Substitutions in a nanobody designed against a molybdate transport regulator

The target was a molybdate transport system regulatory protein from Bacteroidota, possibly a single domain of it: MKKSTVKLKSKLWIEINGIKCFGPGPCTLLELIEETGSISQAAKKMNMSYKKAWEIVSRLNDVTGHQFVLSNTGGEHGGGSHISDKAKEMIRNYQHLQERLQGFLEREEGFIDI

The starting nanobody, numbered sequentially along the chain, was: QVQLVESGGGLVQAGDSLRLSCAASGRTSGFEAAGWFRQALGKEREFVAVIFSDDDFTYYTDSVKGRFTISRDNAKNTVYLQMNSLKPEDTAVYYCARFSEVAGSGSQIAAFVDYWGQGTQVTVSS

The two are predicted to dock like this:
Amino acid sequence: MKKSTVKLKSKLWIEINGIKCFGPGPCTLLELIEETGSISQAAKKMNMSYKKAWEIVSRLNDVTGHQFVLSNTGGEHGGGSHISDKAKEMIRNYQHLQERLQGFLEREEGFIDI
Amino acid sequence: QVQLVESGGGLVQAGDSLRLSCAASGRTSGFEAAGWFRQALGKEREFVAVIFSDDDFTYYTDSVKGRFTISRDNAKNTVYLQMNSLKPEDTAVYYCARFSEVAGSGSQIAAFVDYWGQGTQVTVSS
């Protein structure tokens, strides 16, 4: 008899004062803003509207009291953006928690015996 | 290399309407948003309204919602602020703005402004 392969999957998000504000989408958006230097390019890469990207950042700022995305300065093409140190910290913490959670789930996969 | 010129300000009575215009010259592309701010005598400049290029969505400060409408005419490179039901509290110098990028809301938006206009006075008498 073939034995089934069991994989445990999870979704992790952060709520602050009962408001969902951080998860896979916001994390990827911030990483892409850091990589590209542009909110517009990051949103395009995710097939996300600019309005949605703006709403994600605005919610993070409002709920946490910190600015997650900052304006670049200088140059004739000085438009564009980068992420703040608070945003980098949140990304690191979220990804670290995801790794630990996935490790736990992998150790527990034998619990589901099918 | 971008010049913004506001027009349409003036003295009006409470309850009146007024339309501000902001024409851009020079570079007319590469902006994700355009907006309006205002500064009353002795106060800090405050956000009024923004319109985004991507899908024309708009965002307003609470005190003007339902009374003010931001719009644009891309053929004329012009942004408008239709101000209805004006109140004495709306008295201020109104500045238009252009943004290559914008994030955040409320007071956070000002940090993203790339170009400011010179301002147009709106005075609302009671």

Every structure and outcome here was predicted by a model, and none was measured in an experiment.

1. The first mutant carried F112Y in CDR3, and the predicted effect was negative. F112 had rested against a target strand at V69, L70 and S71. With tyrosine, the model could not place the nanobody reliably. The added hydroxyl may have been awkward to accommodate there. The starting design remained the parent sequence.

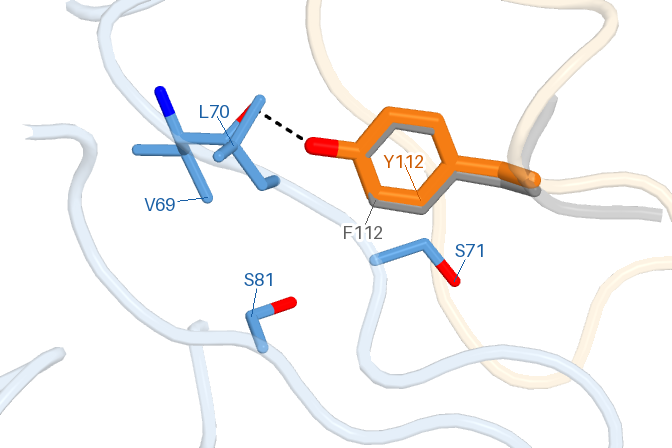
F112Y near target V69, L70, S71 and S81, with the old side chain gray, the new one orange and target residues blue. The close-ups each come from a single predicted structure, whose polar contacts are dashed; the description keeps to bonds found in a majority of the models.

2. D54I, in CDR2, was predicted to destabilize the complex. The nanobody's D54 had only grazed target S49 and Y50, yet replacing it with a branched hydrocarbon left the binding mode uncertain. Such faint contacts did not explain the loss. The substitution was dropped.

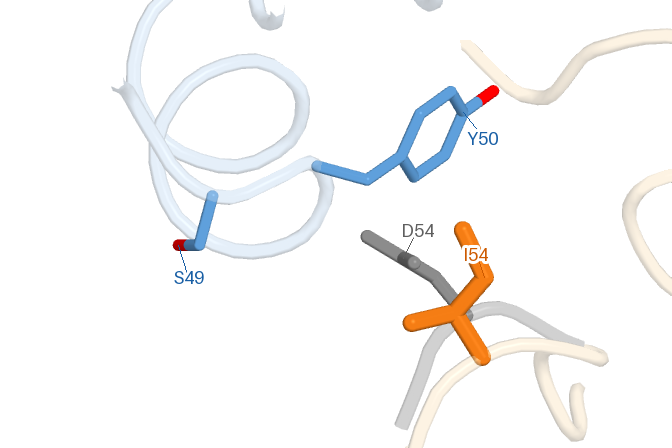
D54I beside target S49 and Y50.

3. E32N+F112W gave a predicted gain. In CDR1, asparagine touched target Y50 as glutamate had. Tryptophan kept the contacts with target V69, L70 and S71 and also reached I39 and S81, while the nanobody's A103 and Q108 stopped packing against target V69 and N61, respectively. The larger ring plausibly covered the strand better, though neither substitution was tried alone. This mutant became the parent sequence.

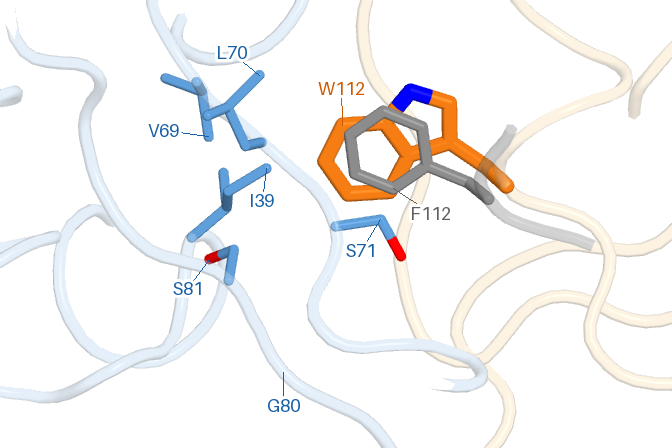
F112W among target I39, V69, L70, S71, G80 and S81.

4. With Y59M+V102E, the nanobody was much less likely to bind, by the model. Y59 in CDR2 had leaned on target W54, and the backbone of V102 in CDR3 had hydrogen-bonded to target Y50. The mutant had no dependable placement. Removing a ring or bringing a charge into the interface could each have been responsible, and both substitutions were discarded.

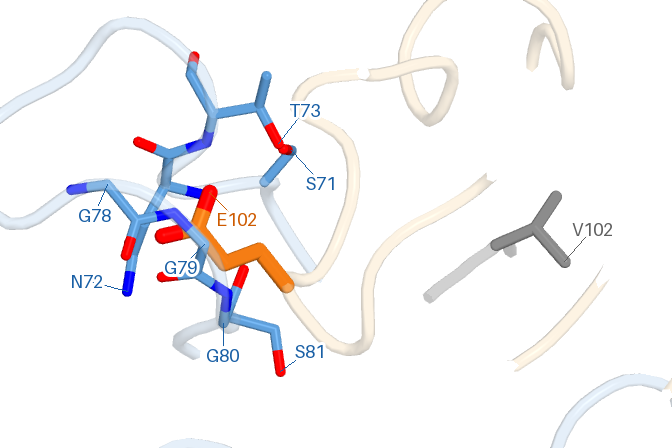
V102E laid onto the earlier design's pose, near target S71, N72, T73, G78 to G80 and S81.

5. S105R, in CDR3, was predicted to stabilize the complex. Serine had scarcely reached S58 and D62 on a target helix. Arginine lay along W54 and S58 of that helix and formed a salt bridge with D62. Its long stem and positive tip seemed well matched to an aromatic surface with an acid beyond it. S105R joined the parent sequence.

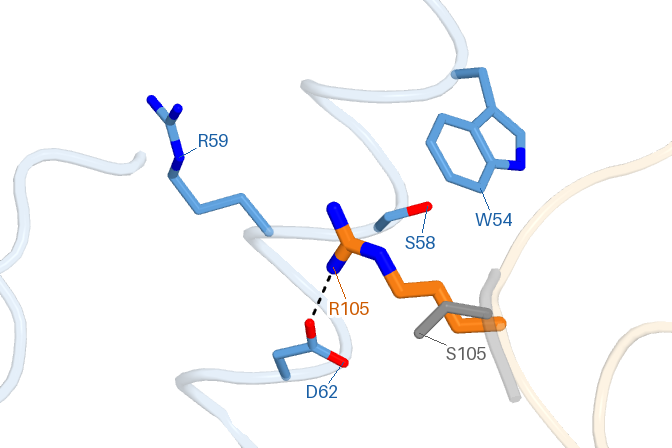
S105R with target W54, S58, R59 and D62.

6. For Y59N, the predicted effect was negative. Tyrosine had pressed against target W54, whereas the shorter, polar asparagine only brushed it. A hydrogen bond that the nanobody's D54 made to the backbone of target Y50 in the parent sequence also disappeared. The ring probably both covered the tryptophan and helped seat CDR2, and Y59 was retained.

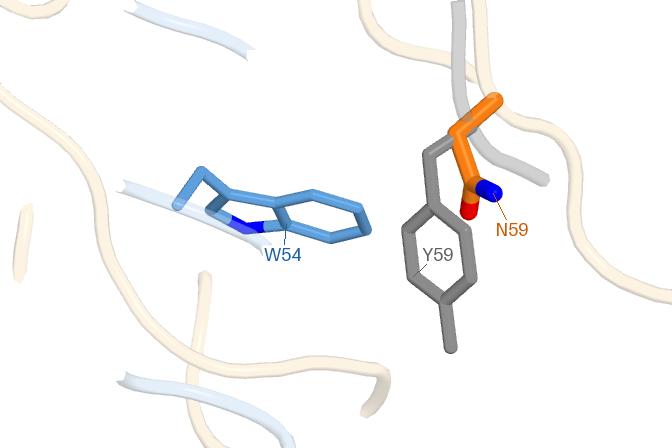
Y59N next to target W54.

7. The D54V+Q108M mutant was expected to be a weaker binder. The nanobody's D54 had touched target Y50 and hydrogen-bonded to its backbone, but valine made no lasting contact. In CDR3, methionine traded the hydrogen bond between Q108 and target N61 for packing against N61 and Q67. Either lost polar interaction might have mattered. The parent sequence stayed as it was.

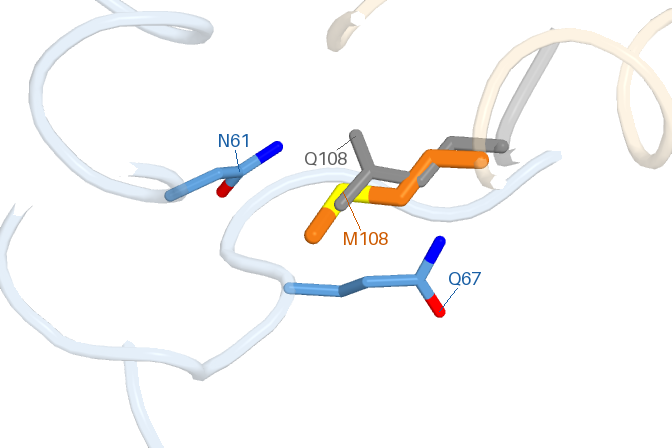
Q108M beside target N61 and Q67.

8. R105P brought a predicted loss. Proline still touched target W54 and S58, but the salt bridge to D62 was gone, as was the backbone hydrogen bond from the nanobody's G104 to target W54. Proline has no charge and restricts the backbone, so it may have disturbed its neighbor as well. Arginine stayed.

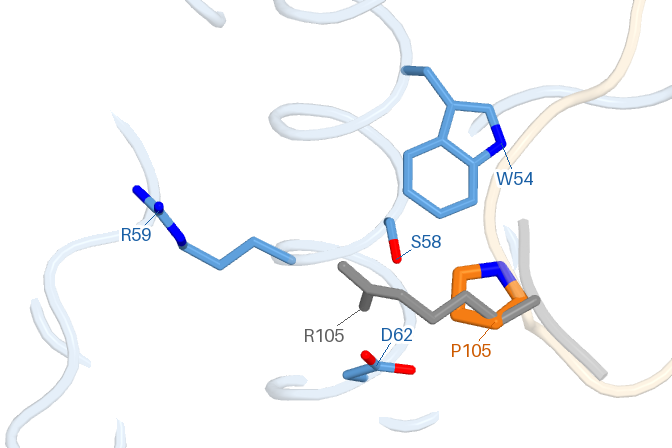
R105P with target W54, S58, R59 and D62.

9. N32Y+F57D was predicted to destabilize the complex severely. N32 had sat against target Y50, and F57 in CDR2 against target K51 and W54. Afterward, the model found no convincing arrangement of the two proteins. Crowding at position 32 and a poorly placed charge at 57 were both possible causes. Neither substitution was kept.

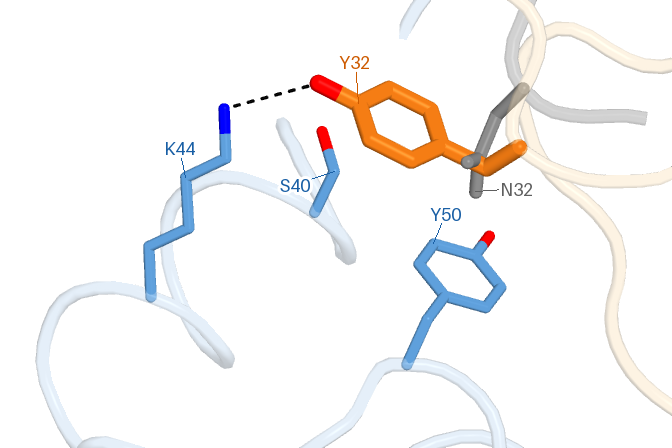
N32Y near target S40, K44 and Y50.

10. F57S produced a large predicted gain. Serine kept the contact with target K51 and gave up the one with W54. Meanwhile, the nanobody's F52 reached K51, its T58 backbone hydrogen-bonded to that same lysine, and its V102 settled against target Y50, although W112 lost touch with target I39. Removing the bulky ring apparently let CDR2 fit the helix more closely. This mutant became the parent sequence.

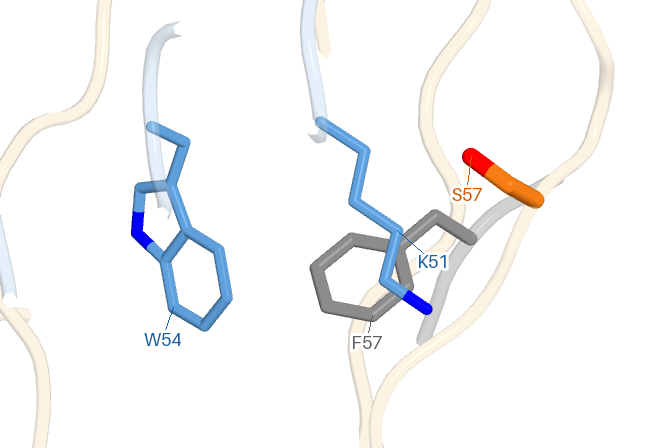
F57S beside target K51 and W54.

11. Q108E+I109M, both in CDR3, made the nanobody less likely to bind, by the model. Glutamate gave up the hydrogen bond to target N61 and put a negative charge near target D62. Methionine reached target W54, where isoleucine had made no persistent contact, but the nanobody's V102 lost its packing against target Y50 and W54. Repulsion and crowding may both have contributed, and the pair was set aside.

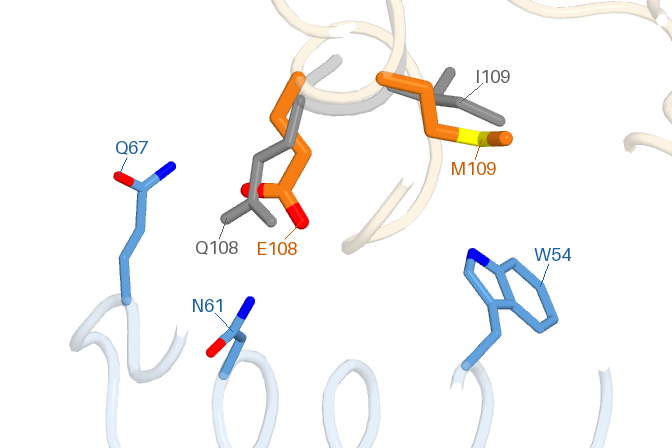
Q108E+I109M with target W54, N61 and Q67.

12. The predicted effect of N32A was neutral. In this parent sequence, asparagine touched target Y50 and hydrogen-bonded to S40. Alanine kept only the Y50 contact, which suggested that the hydrogen bond added little and a small side chain was enough. The parent sequence was unchanged.

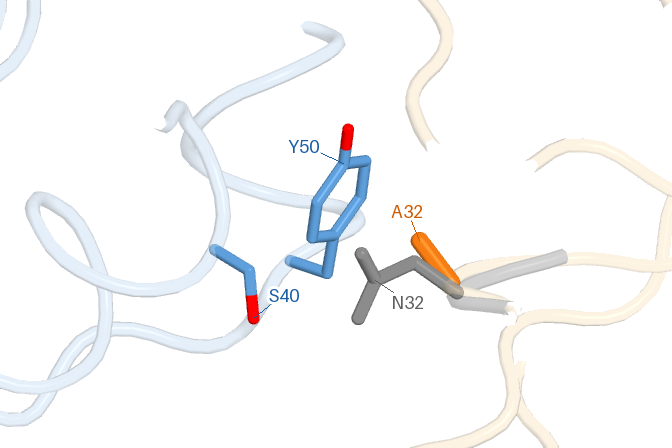
N32A near target S40 and Y50.

13. The D54Y+S100L mutant was expected to be a much weaker binder. Tyrosine met target S49 but gave up the aspartate's hold on Y50. In CDR3, leucine lay against target G79, where serine had only skimmed Y50 and G78. The nanobody's W112 regained target I39, but N32 lost its bond to target S40 and E101 its contact with target G80. The added bulk apparently did not repay these losses, and neither substitution went forward.

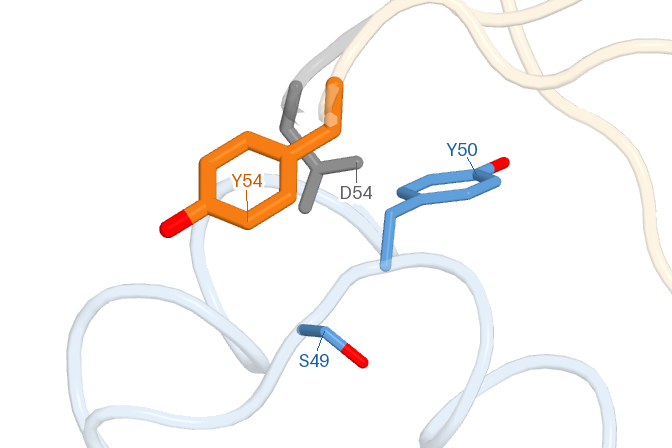
D54Y beside target S49 and Y50.

14. Y59N+R105Y led to a large predicted loss. Both new residues touched target W54, and tyrosine also met S58 and D62, but it could not form the salt bridge. The nanobody shifted, with its T58 losing the bond to target K51 and its E101 losing target G80 and S81. Since Y59N had already been unfavorable alone, the tyrosine's share was unclear. The mutant was discarded.

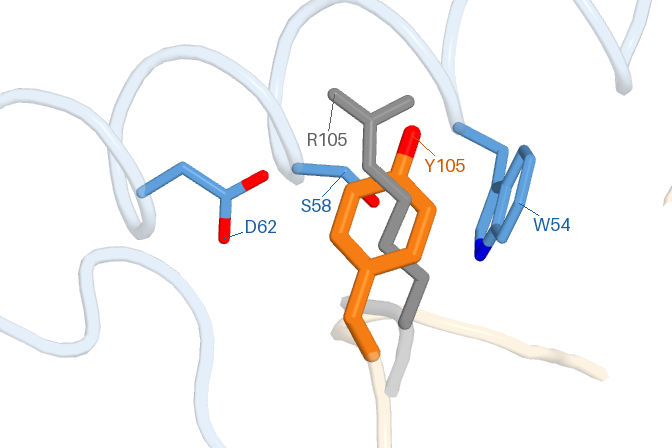
R105Y with target W54, S58 and D62.

15. For R105D, the predicted effect was strongly negative. Aspartate still touched target W54 but lost S58 and the salt bridge to D62. It was shorter than arginine and carried the same charge as the former partner, which reinforced the inference that this position needed reach and a positive charge. R105 was kept.

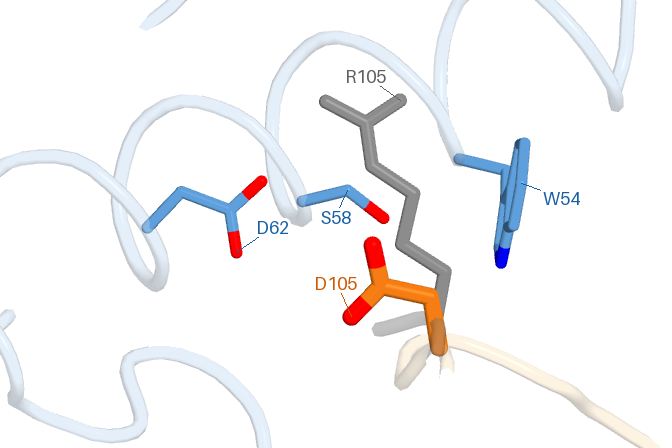
R105D with target W54, S58 and D62.

16. D54S was predicted to destabilize the complex markedly. Serine hardly reached target Y50 and did not preserve the hydrogen bond to its backbone, and the nanobody's V102 lost contact with target W54. Even a small polar replacement fell short, so the aspartate's particular length and carboxylate probably mattered. The parent sequence kept D54.

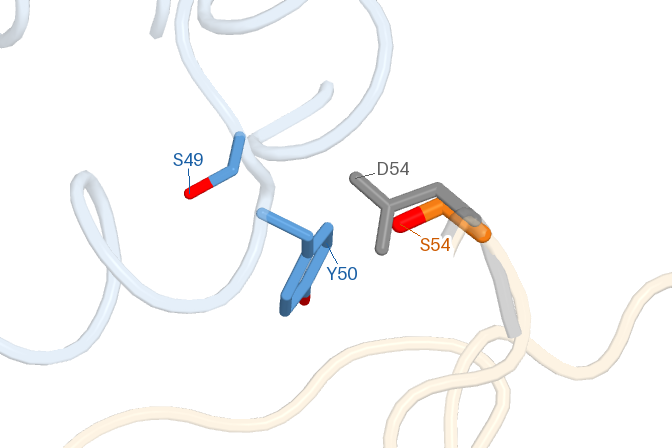
D54S beside target S49 and Y50.

17. With N32A+S100R, the nanobody was expected to be a stronger binder. Alanine again kept target Y50 and lost the bond to S40. Arginine only grazed G78 and G79 in a target loop, much as serine had grazed Y50 and G78. Because N32A alone had been neutral in the same parent sequence, the gain pointed to S100R, alone or together with the alanine, though the contacts did not explain it. Both substitutions were carried forward.

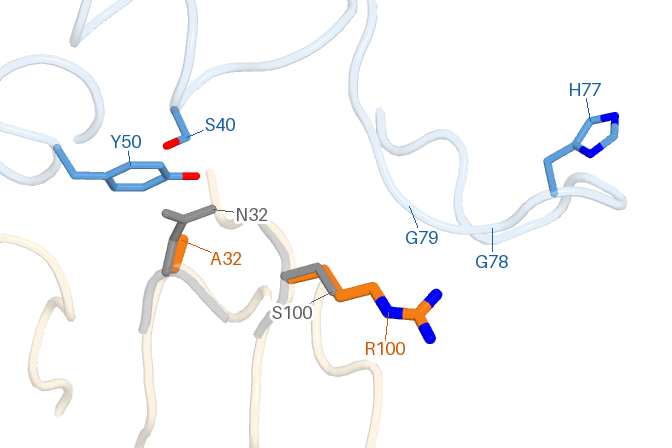
N32A+S100R with target S40, Y50, H77, G78 and G79.

18. Y59M+R100F came with a large predicted loss. Methionine touched target K51 as well as W54, and phenylalanine lay more firmly on target G78 and G79 than arginine had. The nanobody's E101 gained a hydrogen bond to target S38 and its W112 reached target S81, while R105 lost target W54. The added contacts evidently did not compensate, and the loss could not be assigned to either substitution. The parent sequence stood.

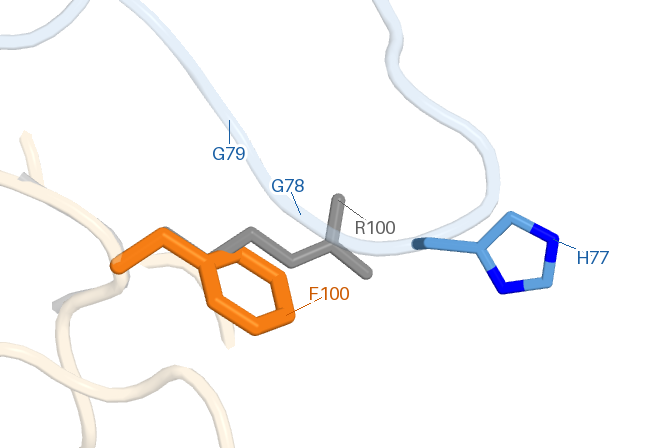
R100F near target H77, G78 and G79.

The best design was mutant 17, which differed from the start by E32A+F57S+S100R+S105R+F112W. It had a confidently modelled interface and was expected to be a much stronger binder than the starting nanobody.

Its sequence was: QVQLVESGGGLVQAGDSLRLSCAASGRTSGFAAAGWFRQALGKEREFVAVIFSDDDSTYYTDSVKGRFTISRDNAKNTVYLQMNSLKPEDTAVYYCARFREVAGRGSQIAAWVDYWGQGTQVTVSS

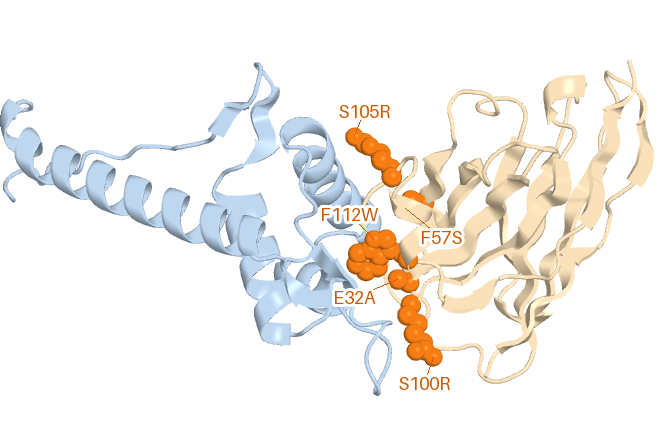
The final complex, with the target pale blue, the nanobody pale orange and the side chains that differ from the start as orange spheres.

Overall, the predictions favored a binder fitted closely to the target helix running from Y50 to D62. In CDR2, that meant aspartate at 54 to bond with the target's Y50 backbone, tyrosine at 59 against its W54, and a small serine at 57, which seemed to let the nanobody's F52 and T58 reach target K51. In CDR3, it meant a long, positive arginine at 105 to pair with target D62, with backbone hydrogen bonds from V102 and G104 to the same helix.

Beyond that helix, the nanobody's E101 bonded to the target's I39 and S40 backbone and to S81, though it was never varied. Tryptophan at 112 covered target V69 to S71, but arrived only as part of a pair. Alanine sufficed at 32, and arginine was favored at 100 for reasons that remained unclear.

The predictions argued against replacing the nanobody's D54, Y59 or R105, against tyrosine at 112, and against negative charge near target D62. Large hydrophobic residues at 100, tyrosine at 32, acids at 57 or 102, and the substitutions at 108 and 109 appeared only in unfavorable pairs, so the evidence against each was weaker.